# Side-chain substitutions in a minibinder for an Ancylomarina tetratricopeptide repeat protein

A helical surface that mixes hydrophobic and charged side chains poses a chemical problem: a binder must shield the nonpolar groups from water while leaving the charges hydrated or paired. A 71-residue minibinder was modelled against such a site on a tetratricopeptide repeat protein from Ancylomarina. All structures and outcomes were computed, and none was confirmed by experiment.

Target sequence: MIQNKDYILKLIEAAGKAITKMIGFKEKGEYTQALDSLNECYTEHFDSIHIETESNAIKLDLYGNLLKEEAEINLKLGHHDKARNLFQKALETLTKAETQSKTFDLKRNVLIQEIRLALKNNLE

Starting binder sequence: GKEELVRRIRELKRRVAALPPTVDGAFPRGFTGALEDLLVEVQEDEAAARAKLDEYEELFERLLKVLAASQ

Here is the predicted structure of the unmutated complex.
């Protein structure tokens, strides 16, 4: 139990660091390096994730958030097919997190609304 | 202080209640519930409540931008 809690805290820290690093590169217009920051996190912490079988809502929330950020960068780069696929995967991931958590989470629901509007306004 | 946090929470509750009907009703209800819980937390742990309120206000403004862009 303590080890599972330590794993999740480490995952939260890793995802937070990746997003902070990505934002720094994105603000400088360095989109390749921003994507690299997210990919490093995926490779180290999420390389074996299977959304359909993952039961940890926090891990699903973190993964969905990373996918959404990657989708937004691809949208800025004009890679619309890739952005659409990533947004759809983020939505699926966060929807499963909602089901698994059985609690209201404000950040998750804002992310879901952002994804739905991005798909509607830019990619359909 | 605590009084300032309570005023900010109550103001945010009013703004959440005023969200347009295009927002699914479960979302304003859930947010309102979280803010009511935060009023209790202000009395128990002011620093933690302040951090959560800062985040909730940021998320609310982020949501407003998304809704405005949906026109």
């Amino acid at each position: 139990m303590i080890q599972n809690k330590d794993y999740i805290l480490k995952l939260i820290e890793a995802a937070g660091k990746a997003i902070t690093k990505m934002i720094g590169f994105k603000e400088k217009g360095e989109y390749t390096q921003a994507l690299d920051s997210l990919n490093e996190c995926y490779t180290e912490h999420f390389d074996s994730i299977h959304i359909e079988t993952e039961s940890n809502a926090i891990k699903l929330d973190l993964y969905g958030n990373l996918l959404k950020e990657e989708a937004e960068i691809n949208l800025k780069l004009g890679h619309h097919d890739k952005a659409r696929n990533l947004f759809q995967k983020a939505l699926e991931t966060l929807t499963k997190a909602e089901t698994q958590s059985k609690t209201f989470d404000l950040k998750r629901n804002v992310l879901i609304q952002e994804i739905r509007l991005a798909l509607k306004n830019n990619l359909e | 202080g605590k009084e300032e946090l309570v005023r900010r929470i109550r103001e945010l509750k009013r703004r959440v209640a005023a969200l347009p009907p295009t927002v699914d009703g479960a979302f304003p209800r859930g947010f309102t519930g979280a803010l009511e819980d935060l009023l209790v937390e202000v009395q128990e742990d002011e620093a933690a409540a302040r951090a959560k309120l800062d985040e909730y206000e940021e998320l609310f403004e982020r949501l407003l931008k998304v809704l405005a862009a949906s026109q």

The site ran from the target's loop residue Phe104 along a helix spanning Leu106 to Lys120, with Lys68 nearby. Below, Lys68 and all residues numbered above 100 belong to the target, and the others to the binder. Initially, binder helix 2 presented Phe27 and Phe31, while helix 3 presented Tyr56, Leu59, Arg62, Leu63 and Val66. Each design was made from, and compared with, the best design so far.

## Around target Phe104 and Leu106

Changing glycine 30 to tryptophan in helix 2 and alanine 69 to tyrosine in helix 3 gave a predicted loss. Gly30 had only grazed Phe104, and Ala69 had no consistent partner. The variant could not be placed reliably on the target, so crowding by the new rings remained conjecture.

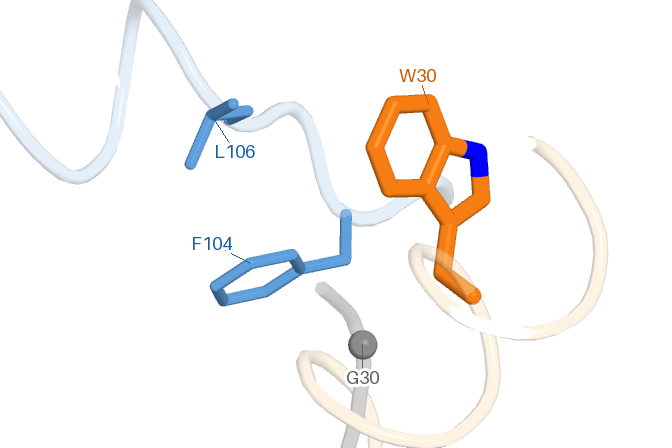
Glycine 30 to tryptophan near Phe104 and Leu106, with the old side chain gray, the new one orange and target residues blue. Dashes in these pictures mark polar contacts in a single prediction; the text follows the consensus of the predictions, so the two can differ.

Substituting phenylalanine 31 to alanine and tyrosine 56 to aspartate produced a better predicted binder. Both rings had rested against Leu106. Asp56 kept that contact, whereas Ala31 met Phe104. Smaller residues may have eased the fit, although their contributions were not separated. Both substitutions were carried forward.

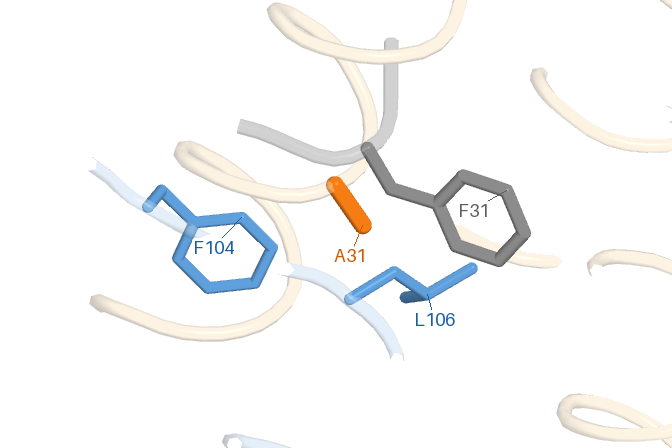
Phenylalanine 31 to alanine, with target Phe104 and Leu106.

## The stretch from target Gln113 to Leu117

Arginine 62 to glutamine, with leucine 63 to isoleucine, made a poorer predicted binder. Arg62 had formed a salt bridge with Glu114, despite lying near the like-charged Lys68. Gln62 offered a hydrogen bond instead and touched Val110, while Ile63 preserved the contact with Gln113. A neutral amide was plausibly a weaker partner for the carboxylate.

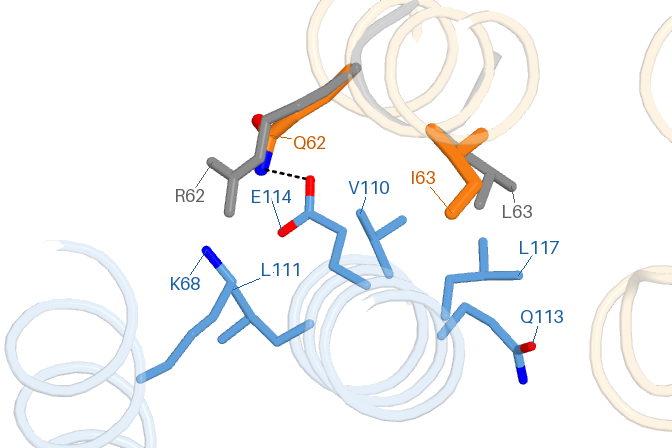
Arginine 62 to glutamine and leucine 63 to isoleucine, with target Val110, Gln113 and Glu114.

Pairing arginine 62 to glutamine with valine 66 to glutamate caused a large predicted loss. Val66 had lain against Glu114 and Leu117. No dependable arrangement emerged for the variant, but removing the positive partner of Glu114 while adding a negative neighbor could have created repulsion.

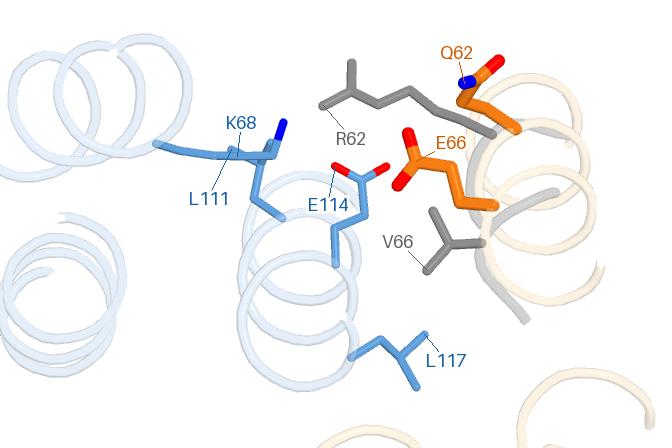
Arginine 62 to glutamine and valine 66 to glutamate, with target Glu114 and Leu117.

Aspartate 24 to glutamate, in a binder loop, and aspartate 56 to asparagine together gave a predicted loss. Asp24 had only brushed Gln113, whereas the longer Glu24 reached Arg116 and formed a salt bridge. Asn56 still met Leu106. These contacts did not explain the outcome.

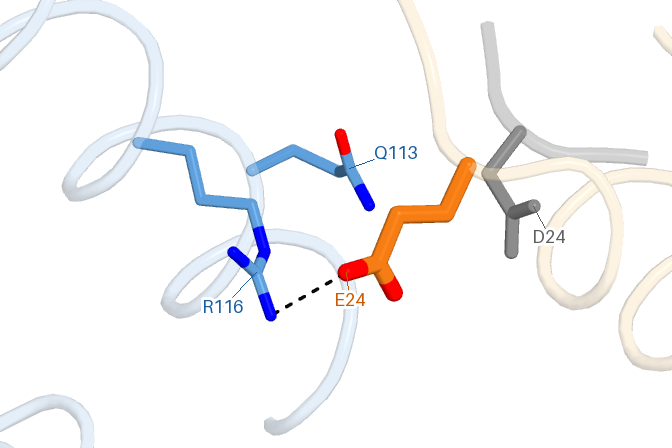
Aspartate 24 to glutamate, with target Gln113 and Arg116.

## Binder helix 2 and the target loop

Proline 28 to valine and alanine 34 to leucine, both in helix 2, yielded a predicted gain. Leu34 reached the Phe104 ring, giving it a hydrophobic partner where alanine had made no lasting contact. Position 28 had no regular partner in either form, although removing proline may have steadied the helix. Both substitutions were retained.

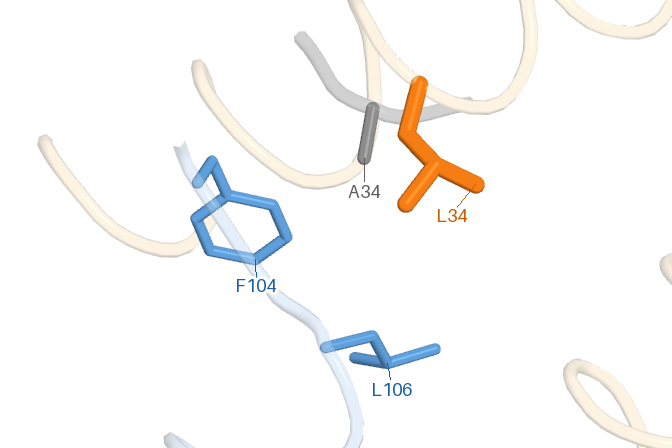
Alanine 34 to leucine, with target Phe104 and Leu106.

With phenylalanine 27 to asparagine and alanine 31 to glutamate, the design was a poorer predicted binder. Phe27 had spanned Phe104, Leu106 and Asn109, but Asn27 kept only Phe104. Glu31 lay against Leu106 as well as Phe104, and Leu34 and Asp56 lost their contacts. Placing polar groups against this nonpolar patch probably cost them favorable hydration.

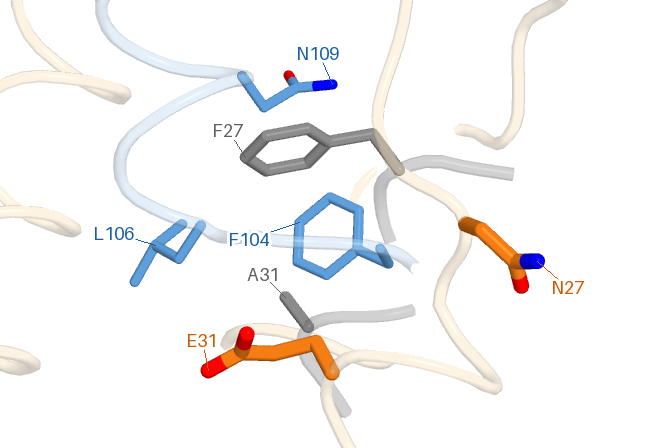
Phenylalanine 27 to asparagine and alanine 31 to glutamate, with target Phe104, Leu106 and Asn109.

## Both binder helices along the target helix

Changing arginine 62 to proline and valine 66 to alanine led to a predicted loss. Pro62 gave up the Glu114 salt bridge and may have distorted helix 3. Ala66 merely skimmed Leu117, where valine had covered Gln113, Glu114 and Leu117. New contacts elsewhere, including an Asp24–Arg116 salt bridge, evidently did not compensate.

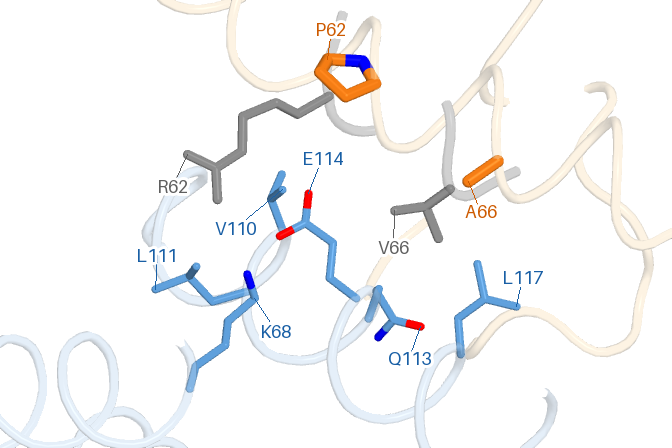
Arginine 62 to proline and valine 66 to alanine, with target Gln113, Glu114 and Leu117.

Leucine 59 to aspartate, combined with arginine 62 to lysine, gave a poorer predicted binder. Lys62 preserved the Glu114 salt bridge, and Asp59 stayed against Leu106 and Lys107, forming an ion pair with the latter. However, Val66 lost Leu117. Partly burying a carboxylate in place of leucine may have cost more than the pairing returned.

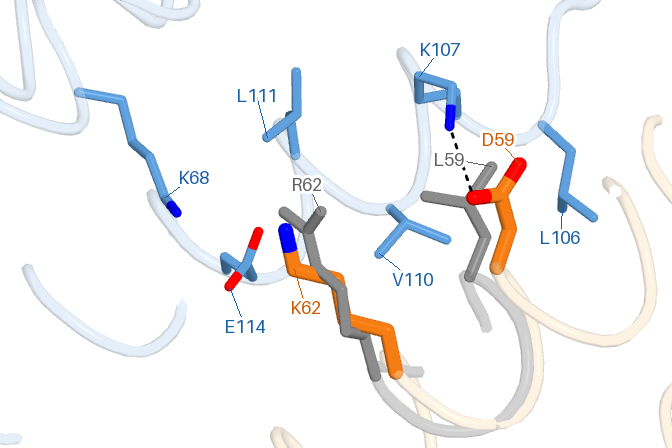
Leucine 59 to aspartate and arginine 62 to lysine, with target Leu106, Lys107 and Glu114.

Alanine 31 to leucine and leucine 34 to arginine left predicted binding essentially unchanged, and neither was kept. Both positions still touched Phe104, and Leu31 also reached Leu106. The methylene groups of arginine may have stood in for leucine, or opposing effects may have cancelled.

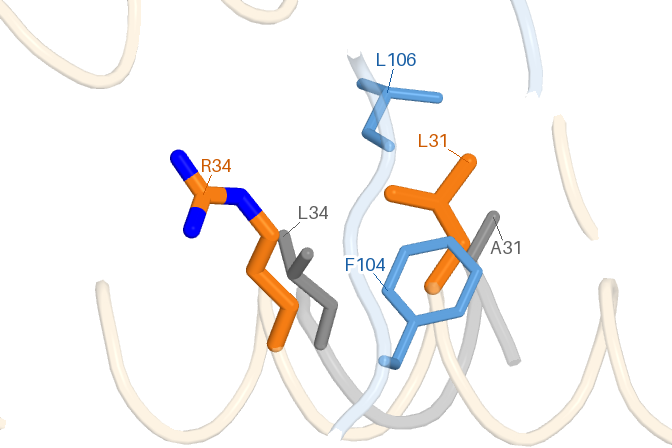
Alanine 31 to leucine and leucine 34 to arginine, with target Phe104 and Leu106.

Substituting leucine 59 to glutamine and valine 66 to asparagine resulted in a predicted loss. Gln59 remained beside Leu106 and Lys107. Asn66 hydrogen-bonded to Glu114 but no longer covered Gln113 or Leu117. Amides appeared to be inadequate replacements for hydrocarbon at one or both positions.

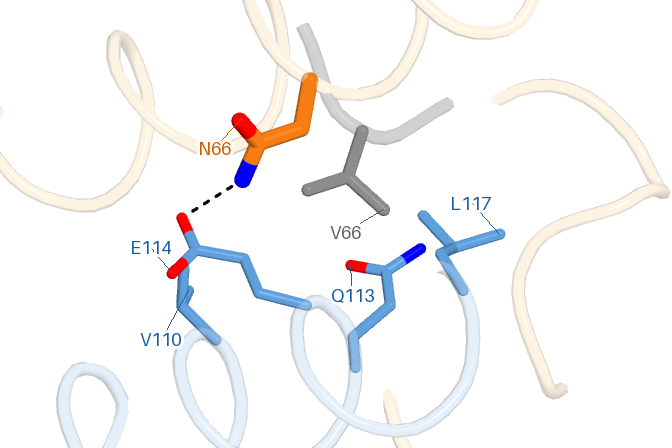
Valine 66 to asparagine, with target Gln113, Glu114 and Leu117.

The design carrying phenylalanine 27 to tyrosine and arginine 62 to methionine was a much poorer predicted binder. Tyr27 left Phe104 and Leu106 and hydrogen-bonded to Gln113. Met62 touched Val110 but could not form a salt bridge, and Val66 lost Glu114 and Leu117. Removing the charge may have loosened this end of helix 3.

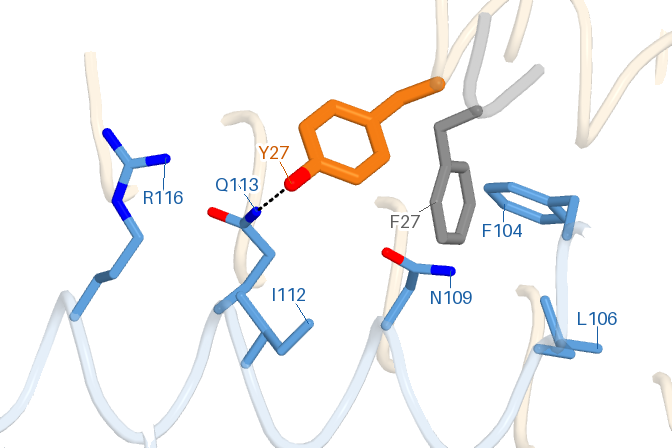
Phenylalanine 27 to tyrosine, with target Phe104, Leu106, Asn109 and Gln113.

Leucine 59 to phenylalanine, together with arginine 62 to glutamate, brought a large predicted loss. Phe59 kept the contacts of leucine and added Val110, while Glu62 set a negative charge beside Glu114. Turning attraction into repulsion was the likelier cause, although the bulkier ring was not tested alone.

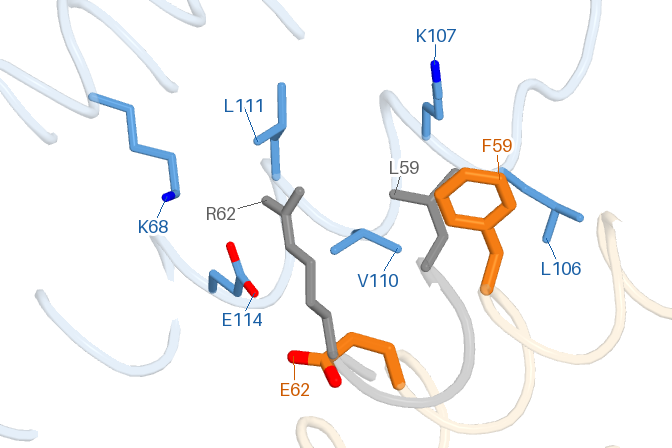
Leucine 59 to phenylalanine and arginine 62 to glutamate, with target Leu106, Val110 and Glu114.

## The binder loop and position 27

Aspartate 24 to glutamate, together with phenylalanine 27 to isoleucine, brought a large predicted gain. Glu24 formed a salt bridge with Arg116, where Asp24 had lacked a stable partner. Ile27 rested on Gln113, away from the ring's former site at Phe104, Leu106 and Asn109. Although Ala31 lost Phe104, helix 3 engaged more fully: Phe60 met Leu106, and Arg62 and Leu63 met Val110. The smaller side chain may have let the helices settle together. Both substitutions were carried forward.

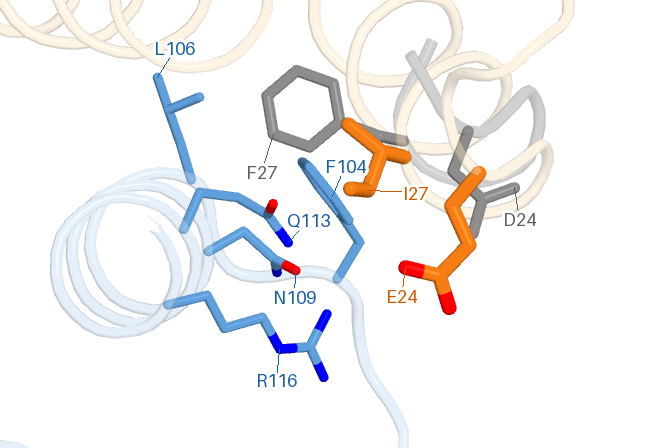
Aspartate 24 to glutamate and phenylalanine 27 to isoleucine, with target Phe104, Gln113 and Arg116.

Changing isoleucine 27 to phenylalanine and, in helix 3, glutamate 58 to arginine made a far poorer predicted binder. The ring returned to its former site, and the Glu24–Arg116, Phe60–Leu106 and Arg62–Val110 contacts disappeared. Position 58 had no persistent partner either way, which pointed toward position 27 without excluding an indirect charge effect.

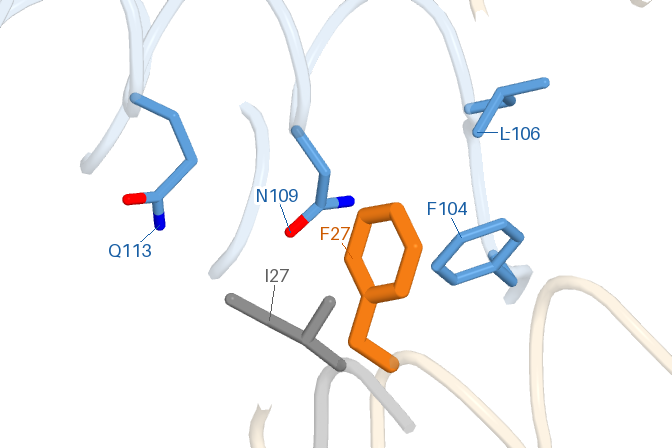
Isoleucine 27 to phenylalanine, with target Phe104, Leu106, Asn109 and Gln113.

## The face around target Val110

Leucine 59 to glutamate and leucine 67 to lysine, both in helix 3, gave a large predicted loss. In the best design so far, Leu59 lay among Leu106, Lys107 and Val110, and Leu67 against Gln113. The variant's placement was uncertain, possibly because charges had interrupted the binder's nonpolar face.

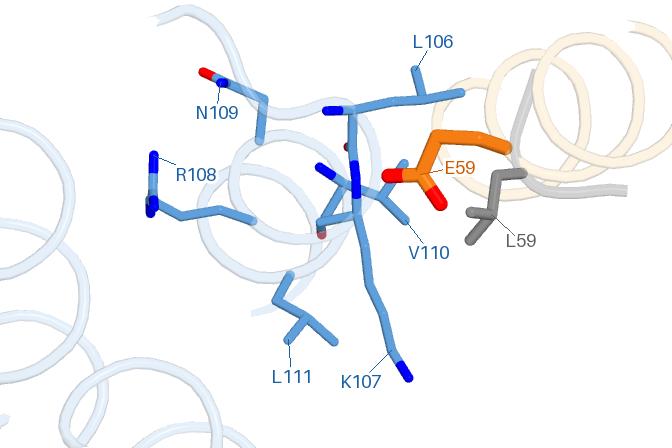
Leucine 59 to glutamate, overlaid on the earlier design's pose, with target Leu106, Lys107 and Val110.

Isoleucine 27 to phenylalanine, this time with leucine 35 to asparagine in helix 2, produced a much poorer predicted binder. Phe27 regained Phe104, Leu106 and Asn109, while Phe60, Leu63 and Leu67 lost contacts. Neither residue at position 35 engaged the target consistently. The pattern again suggested that the ring hindered helix 3, though Asn35 might also have disturbed the fold.

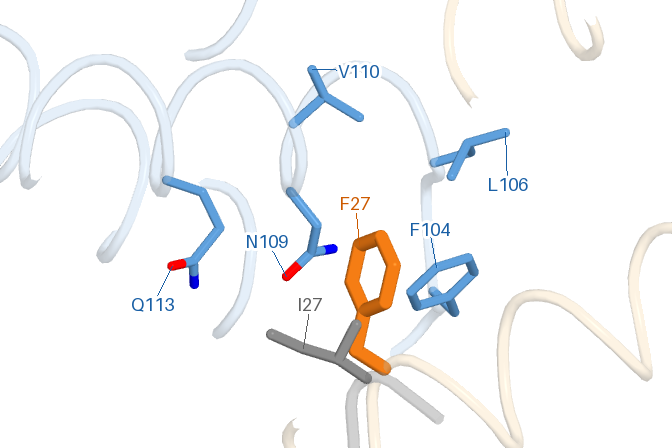
Isoleucine 27 to phenylalanine, with target Phe104, Leu106, Val110 and Gln113.

Combining isoleucine 27 to histidine with leucine 59 to aspartate caused a large predicted loss. His27 left Gln113 and scarcely reached Phe104, while Asp59 kept Leu106 and Lys107 but lost Val110. Both polar residues presumably covered the target helix less effectively than the aliphatic ones had.

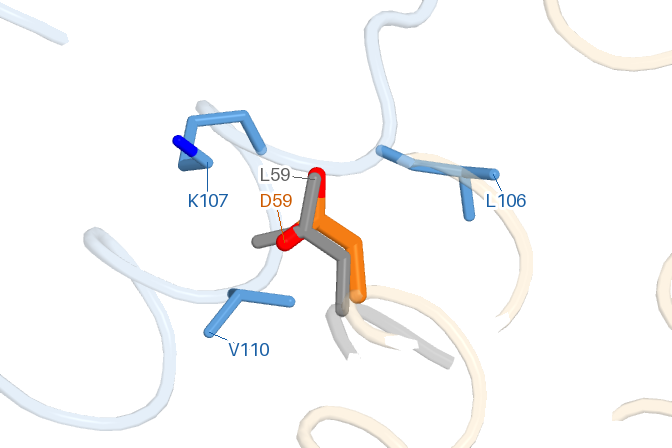
Leucine 59 to aspartate, with target Leu106, Lys107 and Val110.

Leucine 59 to alanine and serine 70 to phenylalanine, near the end of helix 3, gave a predicted loss. Phe70 rested on Leu117, which serine had only brushed, but Ala59 fell short of Val110. Ile27, Asp56 and Phe60 also lost contacts, despite additions such as a Lys52–Asp105 salt bridge. Peripheral contacts apparently could not replace central ones.

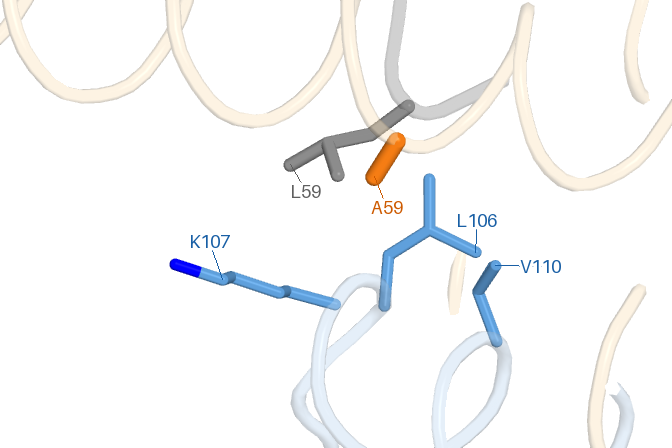
Leucine 59 to alanine, with target Leu106, Lys107 and Val110.

## The interface as a whole

The best design overall carried Glu24, Ile27, Val28, Ala31, Leu34 and Asp56. It was a far better predicted binder than the starting design, and its interface was modelled with confidence.

Final binder sequence: GKEELVRRIRELKRRVAALPPTVEGAIVRGATGLLEDLLVEVQEDEAAARAKLDEDEELFERLLKVLAASQ

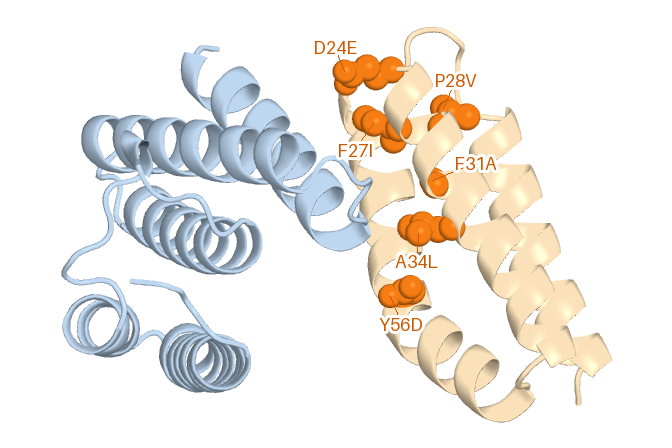
The final complex, with the target pale blue, the binder pale orange and side chains differing from the start as orange spheres.

Because substitutions came in pairs, preferences at single positions remained inferences. The predictions favored a hydrophobic face on helix 3, with Leu59, Phe60 and Leu63 covering target Leu106 and Val110, and Val66 and Leu67 covering Gln113 and Leu117. They also favored aliphatic Ile27 against Gln113, a side chain at position 34 long enough to reach Phe104, and Ala31 with Asp56 over the original aromatic pair. Complementary charges flanked this face: Arg62 for Glu114 and, in the presence of Ile27, Glu24 for Arg116. The predictions disfavored polar or very small residues at positions 59 and 66, neutral or acidic residues at 62, and aromatic or polar residues at 27.